Mutating an antibody Fv against a DUF4286 family protein

The starting design was an antibody Fv that lay across strands and helices of its target, a DUF4286 family protein from Bacteroidota. All the structures and binding effects we will look at were computed, and none was measured.

Here is the target sequence: MEVKESTANEMLYNVTVSIEPSLEPDWLLWMQTIHIPEVLKTQCFSRCVLSKVNGNEPNECTYSILYWAKDQVALNHYFNTYAEELQQQHKLRYDGNFVAFRTTMDLINTILA

And here is the starting Fv: VH: QVQLVQSGGGVVQPGRSLKLSCLASGYKFSLSIMNWVKQRPGRGLEWIGRIIVVNGKTHYNQDFKDRFTISRDKSKNTLYLQMNSLRPEDTAVYYCARDSDEKLVDWGQGTLVTVSS VL: DIQMTQSPSTLSASVGDRVTITCKASENVNYLLSWYQQKPGKAPKLLIYGAKTLQTGVPSRFSGSGSGTDFTLTISSLQPDDFATYYCGQNSNLPGTFGQGTKVEVK

Co-folded model of the target and the binder:
């Protein structure tokens, strides 16, 4: 049986968000049911993984939202066409109650057990 | 209204230390990413580093990592820059700035540090 | 580290002129590029983020374009308030880096 690796051209796009603890349940629902689906609807990304970051600070509510883009062209299309509007939707809802930063990464390989 | 009020500058001799302060108001300081930026007289902007206030994690420009330390006190809404082993080339205006979505949206007024014998 | 190269370094212009400043990144920064304005003795002020989006309160004569490695700031009709130094910068692929600046001065 042949094991397939991911393509060498894939890009990862990660958004790290720390949200005000009192808003965490609302933010999680909105992210999973509205925002992330709208990002995926752009068809610039094939997949999203939402994870809570385990931190040492008791009042820290930090999440990783990791998206897979087929290649740099797809990622550029997202930024040129959709990113501003989708980021503004988040800001209009949660402004003053979150902080976010973004990282892009070249996918080197996916190694399966 | 966001305000970043800086203090702690001055004239110091080479080899000495200085701690700069940046007092934040008008937003939730605990939910911010804060940066320090250096500008030598007549020169451009140079990024020193940042701190993620909620957890204290820092990232530095390698040119400064050995001598400069970024810290904060969440209870005082204050960002700090500890500068050690100061050199004449550290003579500059130092800015604190608030990062929102990978852009520096609010800046302090700047603090002049002069390193001369 | 990502090097940011602006051109020109200095630009002489008159009120009403169209001004164009370019910024080239040594590596892809996607759309995560900002433009800042700085006047003598003052802190920088954010003008444009996401390569093309105007910060609140910035006049519509300012515009930005580009993605990836090549970016442009345009002032469609220069006003007296626009004589200043302009910097491009990126703060997503750490360490953060700035262009060396473009001084726009009276012709």
């Amino acid at each position: 049986m042949e094991v397939k690796e991911s393509t060498a051209n894939e890009m990862l796009y990660n958004v790290t968000v720390s949200i005000e603890p009192s808003l965490e349940p609302d933010w999680l629902l909105w992210m999973q049911t509205i925002h992330i689906p709208e990002v995926l609807k752009t068809q610039c990304f094939s997949r999203c993984v939402l994870s809570k970051v385990n931190g040492n600070e008791p009042n820290e509510c930090t999440y990783s939202i990791l998206y897979w883009a087929k290649d740099q062209v797809a990622l550029n299309h997202y930024f040129n066409t959709y990113a501003e509007e989708l980021q503004q939707q988040h800001k209009l809802r949660y402004d003053g109650n979150f902080v976010a930063f973004r990282t892009t990464m070249d996918l080197i390989n996916t190694i399966l057990a | 209204q966001v305000q970043l009020v800086q203090s702690g500058g001055g004239v110091v001799q080479p080899g000495r230390s200085l701690k700069l302060s940046c007092l934040a108001s008008g937003y939730k300081f605990s939910l911010s990413i804060m940066n320090w930026v250096k500008q030598r007289p007549g020169r451009g902007l140079e990024w020193i580093g940042r701190i993620i206030v909620v957890n204290g994690k820092t990232h530095y420009n390698q040119d400064f990592k050995d001598r400069f330390t970024i810290s904060r006190d969440k209870s005082k809404n204050t960002l700090y820059l500890q500068m050690n082993s100061l050199r004449p080339e550290d003579t500059a205006v130092y800015y604190c700035a608030r990062d929102s979505d990978e852009k520096l949206v609010d800046w302090g007024q700047g603090t002049l540090v002069t390193v001369s014998s | 580290d990502i090097q940011m190269t602006q051109s020109p370094s200095t630009l002489s212009a008159s009120v009403g002129d169209r001004v164009t400043i370019t910024c080239k990144a040594s590596e892809n920064v996607n759309y995560l590029l900002s433009w800042y304005q700085q006047k003598p003795g003052k802190a920088p002020k954010l003008l444009i983020y996401g390569a093309k989006t105007l910060q609140t309160g910035v006049p519509s004569r300012f515009s930005g374009s580009g993605s990836g490695t090549d970016f442009t700031l345009t002032i469609s009709s220069l006003q007296p308030d626009d004589f200043a130094t302009y910097y491009c910068g990126q703060n997503s692929n750490l360490p953060g880096t700035f262009g060396q600046g473009t001084k726009v001065e009276v012709k």

Numbering runs sequentially along each chain. Binder residues carry HC or LC, for heavy or light chain, and all others belong to the target.

The heavy chain covered the strands and nearby loops. HC Leu31, HC Ile33 and HC Ile52 lay along the stretch from Phe98 to Phe101, while HC Asp101 and HC Glu102 paired with Arg102. The light chain met the helical side, around Phe79, Asn80 and Glu84. Each round was built on and compared with the template, the best design so far.

Round one was HC Lys28Leu + HC Ser32Ala. The lysine had a salt bridge to Glu20 and a hydrogen bond to Asn97, and the serine just grazed Val99. Placed in the template, the pair shifted predicted binding sharply for the worse. No reliable pose emerged. Leucine can make neither of the lysine's polar bonds, which may be the reason, though the serine changed too.

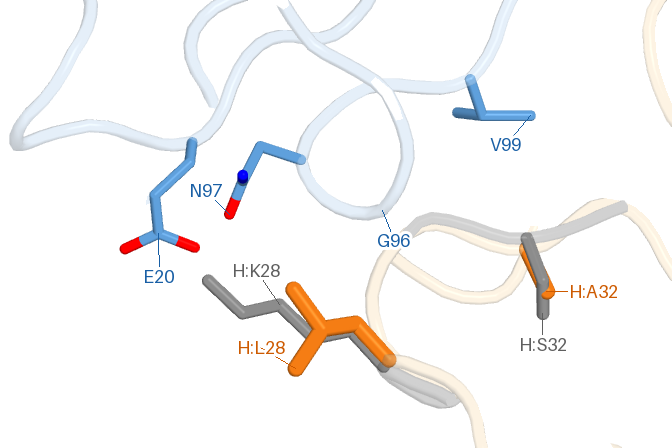
HC Lys28Leu + HC Ser32Ala laid onto the template's pose near Glu20, Asn97 and Val99, with old side chains gray, new ones orange and target residues blue. These views use one predicted model apiece and draw its polar contacts as dashes; only those that persist from model to model count as bonds in the text.

Round two combined HC Asp101Gly + LC Tyr31Leu + LC Tyr49Val. The aspartate paired with Arg102, LC Tyr31 rested on Phe79 and Asn80, and LC Tyr49, in the framework, had no lasting contact. With these adopted, the Fv was predicted to bind more loosely. The leucine kept the tyrosine's partners and the valine stayed clear, but the glycine only brushed Ala100 and Arg102. The missing salt bridge is the likeliest cost.

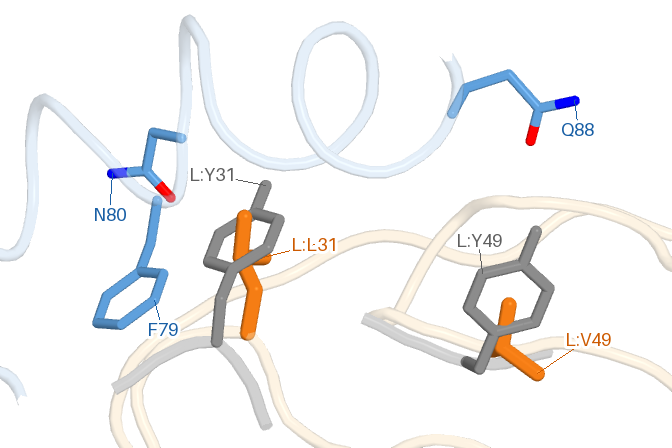
LC Tyr31Leu + LC Tyr49Val with Phe79, Asn80 and Gln88.

Round three brought HC Lys28Asn + HC Glu102Arg. Besides the lysine's links to Glu20 and Asn97, this involved a glutamate that lay against Phe101 and held Arg102 by both side chain and backbone. The pair made for a much worse predicted binder, with no dependable pose. An arginine facing Arg102 would turn attraction into repulsion, and asparagine has no charge to offer Glu20. Either could have contributed.

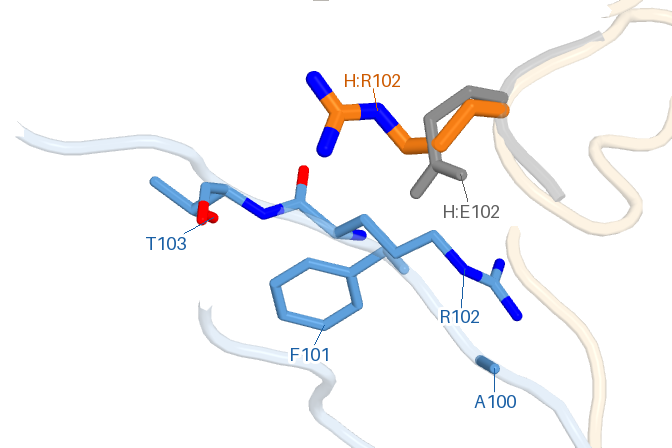
HC Glu102Arg laid onto the template's pose beside Phe101 and Arg102.

Round four returned to the tyrosine on Phe79 and Asn80 and the one without a steady partner, with LC Tyr31His + LC Tyr49Glu. These left computed binding about where it was, so the template stayed. The histidine gave up Phe79 but hydrogen-bonded to Asn80, and the glutamate found no partner. Elsewhere, HC Asp101 gained a salt bridge to Lys91, while LC Asn28 and LC Asn30 lost their bonds to Gln72. The gains and losses may have cancelled.

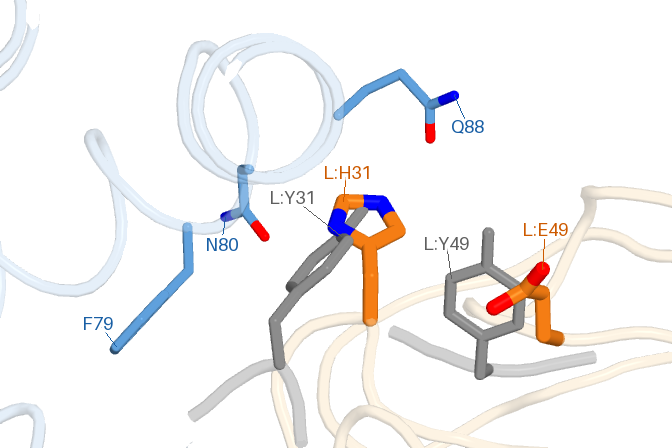
LC Tyr31His + LC Tyr49Glu with Phe79, Asn80 and Gln88.

Round five, LC Asn28Arg + LC Tyr31Thr, replaced an asparagine bonded to Gln72 and that same tyrosine over Phe79 and Asn80. In this form the Fv was expected to bind much as before, and the template was retained. The arginine skimmed Asn76 and the threonine touched only Asn80. Again HC Asp101 reached Lys91 and LC Asn30 released Gln72. Apparently neither the tyrosine ring nor the Gln72 bonds were essential.

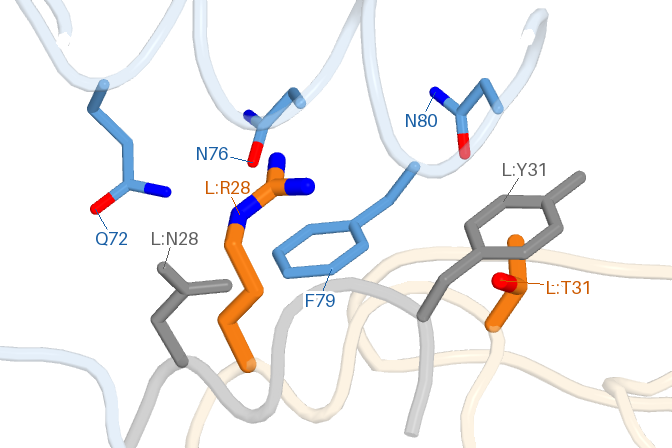
LC Asn28Arg + LC Tyr31Thr with Gln72, Asn76, Phe79 and Asn80.

Round six was HC Arg50Trp + HC Asn55His + LC Tyr31Ala. The arginine lightly touched Phe101, the asparagine hydrogen-bonded to Glu60, and the tyrosine covered Phe79 and Asn80. Together they made for a worse binder in the prediction. The tryptophan settled on Phe101, the histidine touched Glu60 without the bond, and the alanine hardly reached Asn80. New salt bridges formed to Glu57 and Lys91, but HC Asp101 let go of Arg102 and HC Glu102 lost its bond to that residue's backbone. The loosened hold on Arg102 may have outweighed the gains.

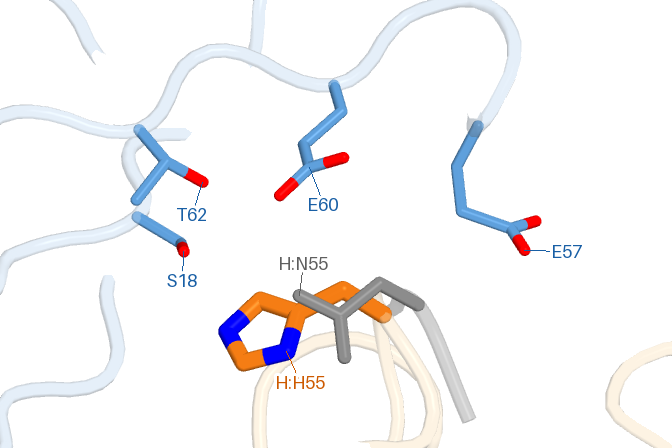
HC Asn55His with Ser18, Glu57, Glu60 and Thr62.

Round seven paired HC Leu31Glu + HC Arg50Gly. The leucine nestled among Ser18, Glu20, Asn97 and Phe98, and the arginine sat at the edge of Phe101. In the template, these moved predicted binding strongly in the unfavorable direction, and the pose became uncertain. A carboxylate would be partly buried next to Glu20, a plausible penalty, although a glycine could also have unsettled its own loop.

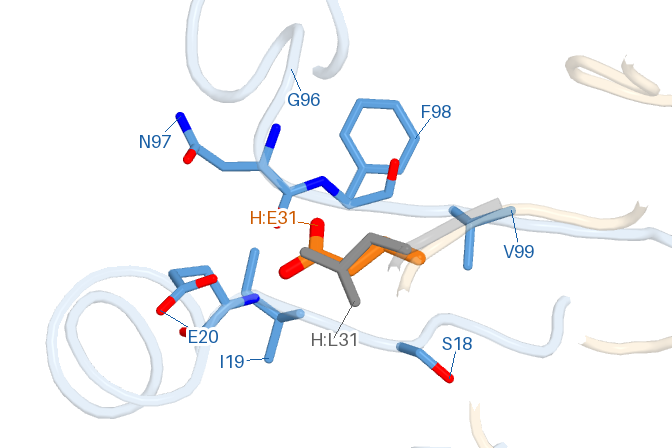
HC Leu31Glu laid onto the template's pose among Ser18, Glu20, Asn97 and Phe98.

Round eight was HC Val54His + HC Asp101Tyr, replacing a valine against Glu60 and the aspartate paired with Arg102. With both in place, the Fv was modelled to bind far more loosely. There was no trustworthy pose to inspect. Tyrosine removes the charge facing Arg102, and both new rings need more room, so lost attraction or crowding could be responsible.

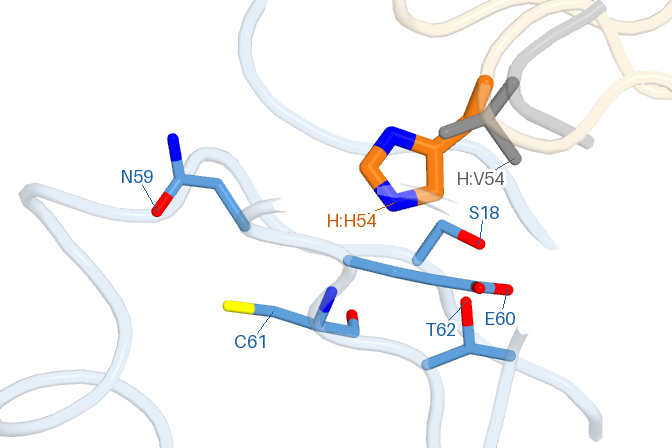
HC Val54His with Ser18, Asn59 and Glu60.

Round nine took HC Glu102Val + LC Tyr31Leu + LC Tyr49Asn. The glutamate had gripped Arg102 and touched Phe101, the first tyrosine lay on Phe79 and Asn80, and the second had no steady contact. The result was a far worse predicted binder. The valine still touched Phe101 and Arg102, but without the salt bridge or backbone bond. The leucine kept both partners and the asparagine had none, which points to the glutamate's polar bonds as the probable loss.

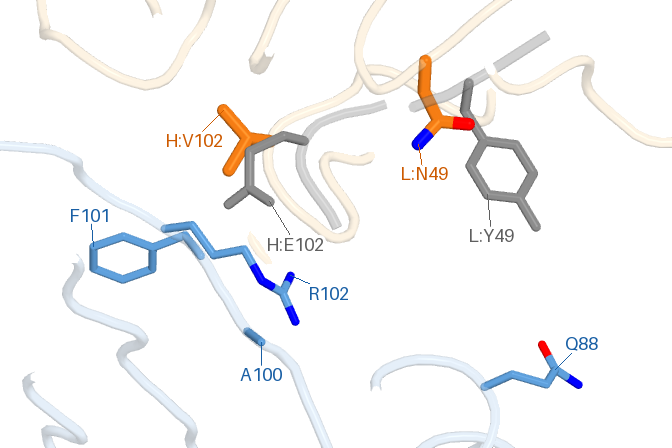
HC Glu102Val + LC Tyr49Asn with Gln88, Phe101 and Arg102.

Round ten made HC Ser32Glu + HC Ile52Leu + HC Asp101Glu, at residues that respectively grazed Val99, leaned on Phe101 and paired with Arg102. These shifted computed binding steeply downward. Yet each new residue kept its predecessor's partner, and the salt bridge survived. The contacts do not explain this one.

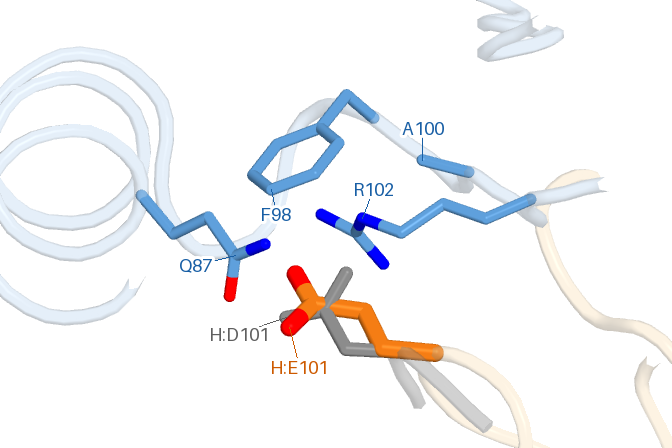
HC Asp101Glu with Gln87, Phe98, Ala100 and Arg102.

Round eleven, HC Lys28Arg + HC Ser32Gln, revisited the lysine on Glu20 and Asn97 and the serine beside Val99. Carrying this pair, the Fv was predicted to bind less tightly. The arginine kept both bonds and added one to the Gly96 backbone, and the glutamine still only grazed Val99. Despite gains elsewhere at Phe101 and Lys91, HC Leu31 slipped off Ser18 and Glu20. Perhaps the larger side chains displaced the loop.

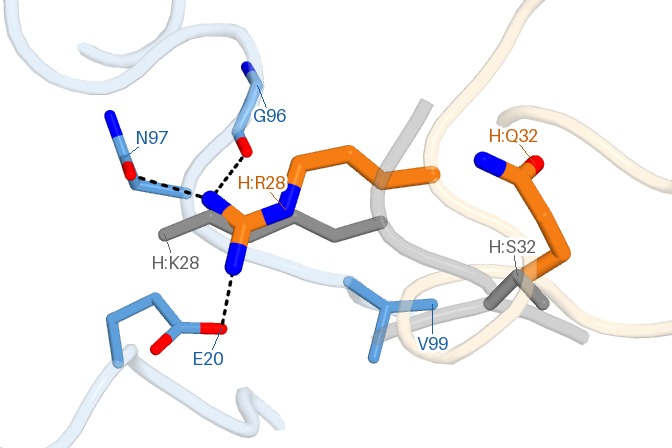
HC Lys28Arg + HC Ser32Gln with Glu20, Gly96, Asn97 and Val99.

Round twelve was HC Ser100Glu + LC Tyr31Pro. The serine had no regular partner, and the tyrosine lay over Phe79 and Asn80. This made for a better predicted binder, and it became the template. The glutamate formed a salt bridge with Lys91, though it also came near the like charge of Asp95. The proline touched only Phe79, and LC Asn30 lost Gln72 and Phe79. The new charge pair may have helped, as might a loop stiffened by proline, but neither was tested alone.

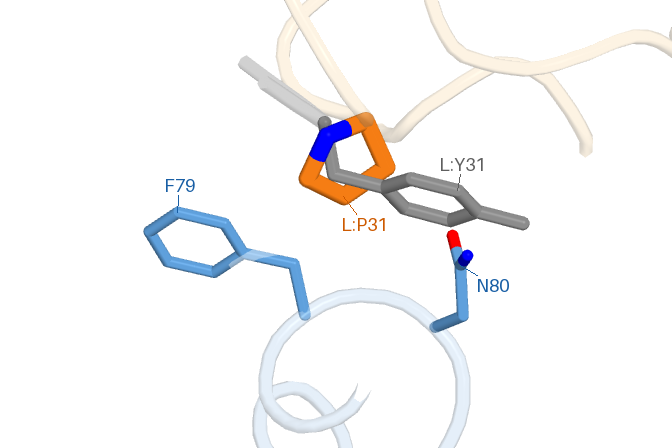
LC Tyr31Pro with Phe79 and Asn80.

Round thirteen introduced HC Leu31Phe + LC Leu32Trp. The HC leucine sat among Ser18, Glu20, Asn97 and Phe98, while the LC leucine made no consistent contact. Placed in the template, these shifted predicted binding favorably, and both were carried forward. The phenylalanine traded Ser18 for Ile19 and Val99, and the tryptophan reached Tyr13, Phe79, Arg102 and Thr104. A salt bridge from HC Lys74 to Glu57 disappeared. The larger rings probably buried surface that the leucines had left open, though their shares cannot be separated.

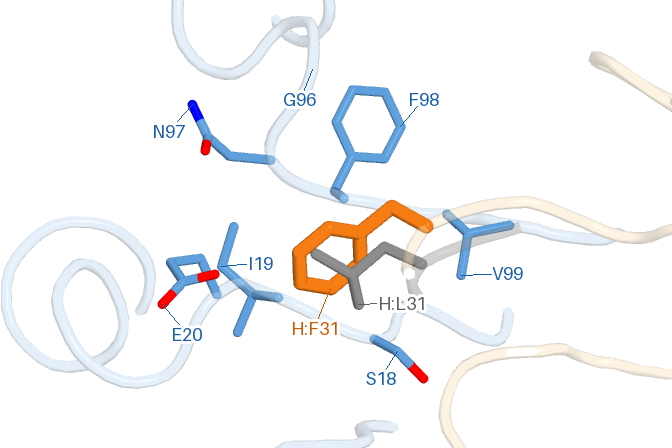
HC Leu31Phe with Ile19, Glu20, Asn97, Phe98 and Val99.

Round fourteen was HC Thr58Lys + LC Asn30Phe. The threonine had no stable contact, and the asparagine by now hydrogen-bonded to Asn76. With these, the Fv was expected to bind about as before, and neither was kept. The lysine found no partner, the phenylalanine spread over Asn76, Phe79 and Asn80, and HC Glu102 picked up contact with Phe101. The added packing may simply have offset the lost hydrogen bond.

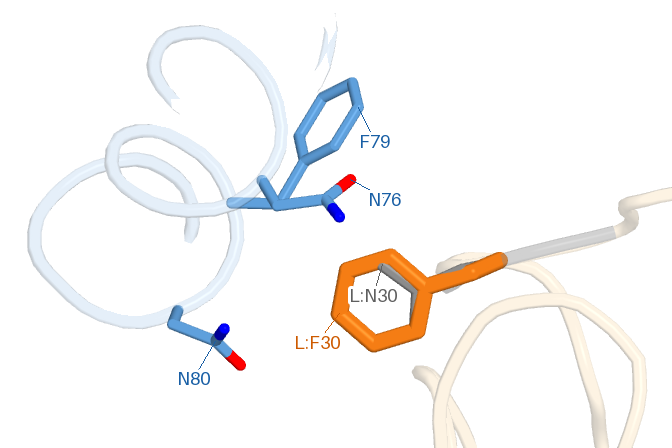
LC Asn30Phe with Asn76, Phe79 and Asn80.

Round fifteen tried HC Val54Ile + LC Thr53Ile. The valine rested on Glu60, and the threonine no longer held Glu84 in this template. The pair made for an essentially unchanged binder in the prediction, so the template stood. The HC isoleucine stayed on Glu60, the LC isoleucine met Glu84, and LC Tyr49 gained a hydrogen bond to Glu84. Such contacts with charged side chains may be worth little by themselves.

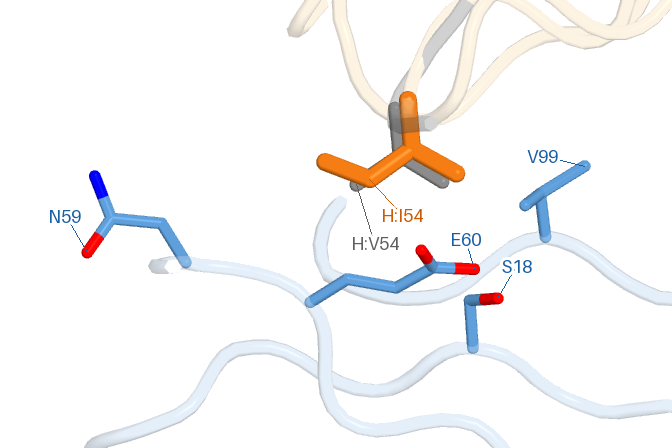
HC Val54Ile with Ser18, Asn59, Glu60 and Val99.

Round sixteen combined LC Asn30Phe + LC Thr53Ile + LC Pro95Thr. The asparagine bonded to Asn76, and the other two had no steady partners. Together they moved predicted binding favorably, and all three entered the template. The phenylalanine covered Asn76, Phe79 and Asn80, the isoleucine lay on Glu84, and the threonine remained out of contact. LC Tyr49 engaged Glu84, and LC Lys52 bonded to Asn80. The first two mutations had each appeared in a neutral pair, so small gains along the helical face may have added up, or replacing the proline may have helped indirectly.

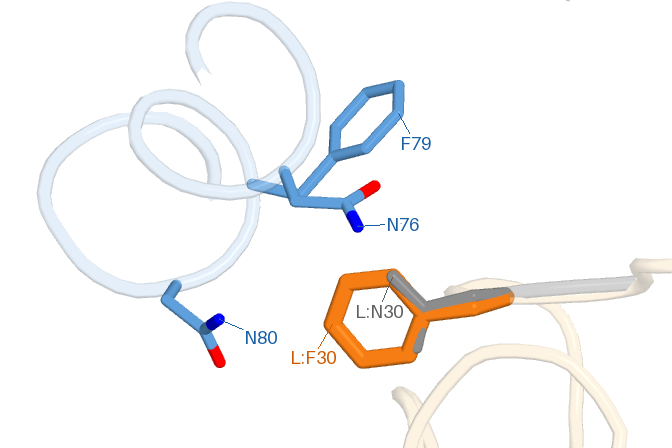
LC Asn30Phe with Asn76, Phe79 and Asn80.

That design was the best overall, with a confidently modelled interface and far better predicted binding than the start. It carried HC Leu31Phe + HC Ser100Glu + LC Asn30Phe + LC Tyr31Pro + LC Leu32Trp + LC Thr53Ile + LC Pro95Thr.

Here is its sequence: VH: QVQLVQSGGGVVQPGRSLKLSCLASGYKFSFSIMNWVKQRPGRGLEWIGRIIVVNGKTHYNQDFKDRFTISRDKSKNTLYLQMNSLRPEDTAVYYCARDEDEKLVDWGQGTLVTVSS VL: DIQMTQSPSTLSASVGDRVTITCKASENVFPWLSWYQQKPGKAPKLLIYGAKILQTGVPSRFSGSGSGTDFTLTISSLQPDDFATYYCGQNSNLTGTFGQGTKVEVK

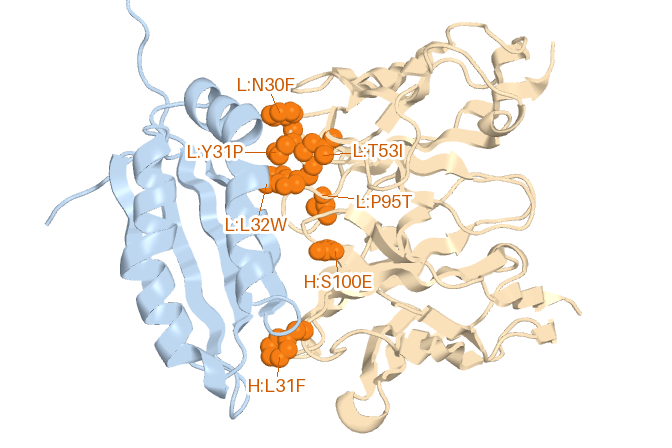
The whole final complex, with the target pale blue, the binder pale orange and side chains that differ from the start as orange spheres.

So what does this target want? Bearing in mind that mutations always came in groups, the predictions favor an acidic HC loop facing Arg102 and Lys91, with HC Glu100, HC Asp101 and HC Glu102. They favor aromatic side chains at HC 31, against Ile19, Phe98 and Val99, and at LC 32, between Tyr13 and Phe79, while HC Ile33 and HC Ile52 keep Phe101 covered. On the helical side, they favor LC Phe30 and LC Pro31 over Phe79 and LC Ile53 beside Glu84, as part of combinations. The bonds to Gln72 appear dispensable.

The predictions argue against replacing HC Asp101 or HC Glu102, and against putting an acid at HC 31 beside Glu20. HC Lys28, HC Ser32 and HC Arg50 also seem best left alone, since every variant that changed any of them was predicted to bind worse, even one that gained hydrogen bonding at the mutated site.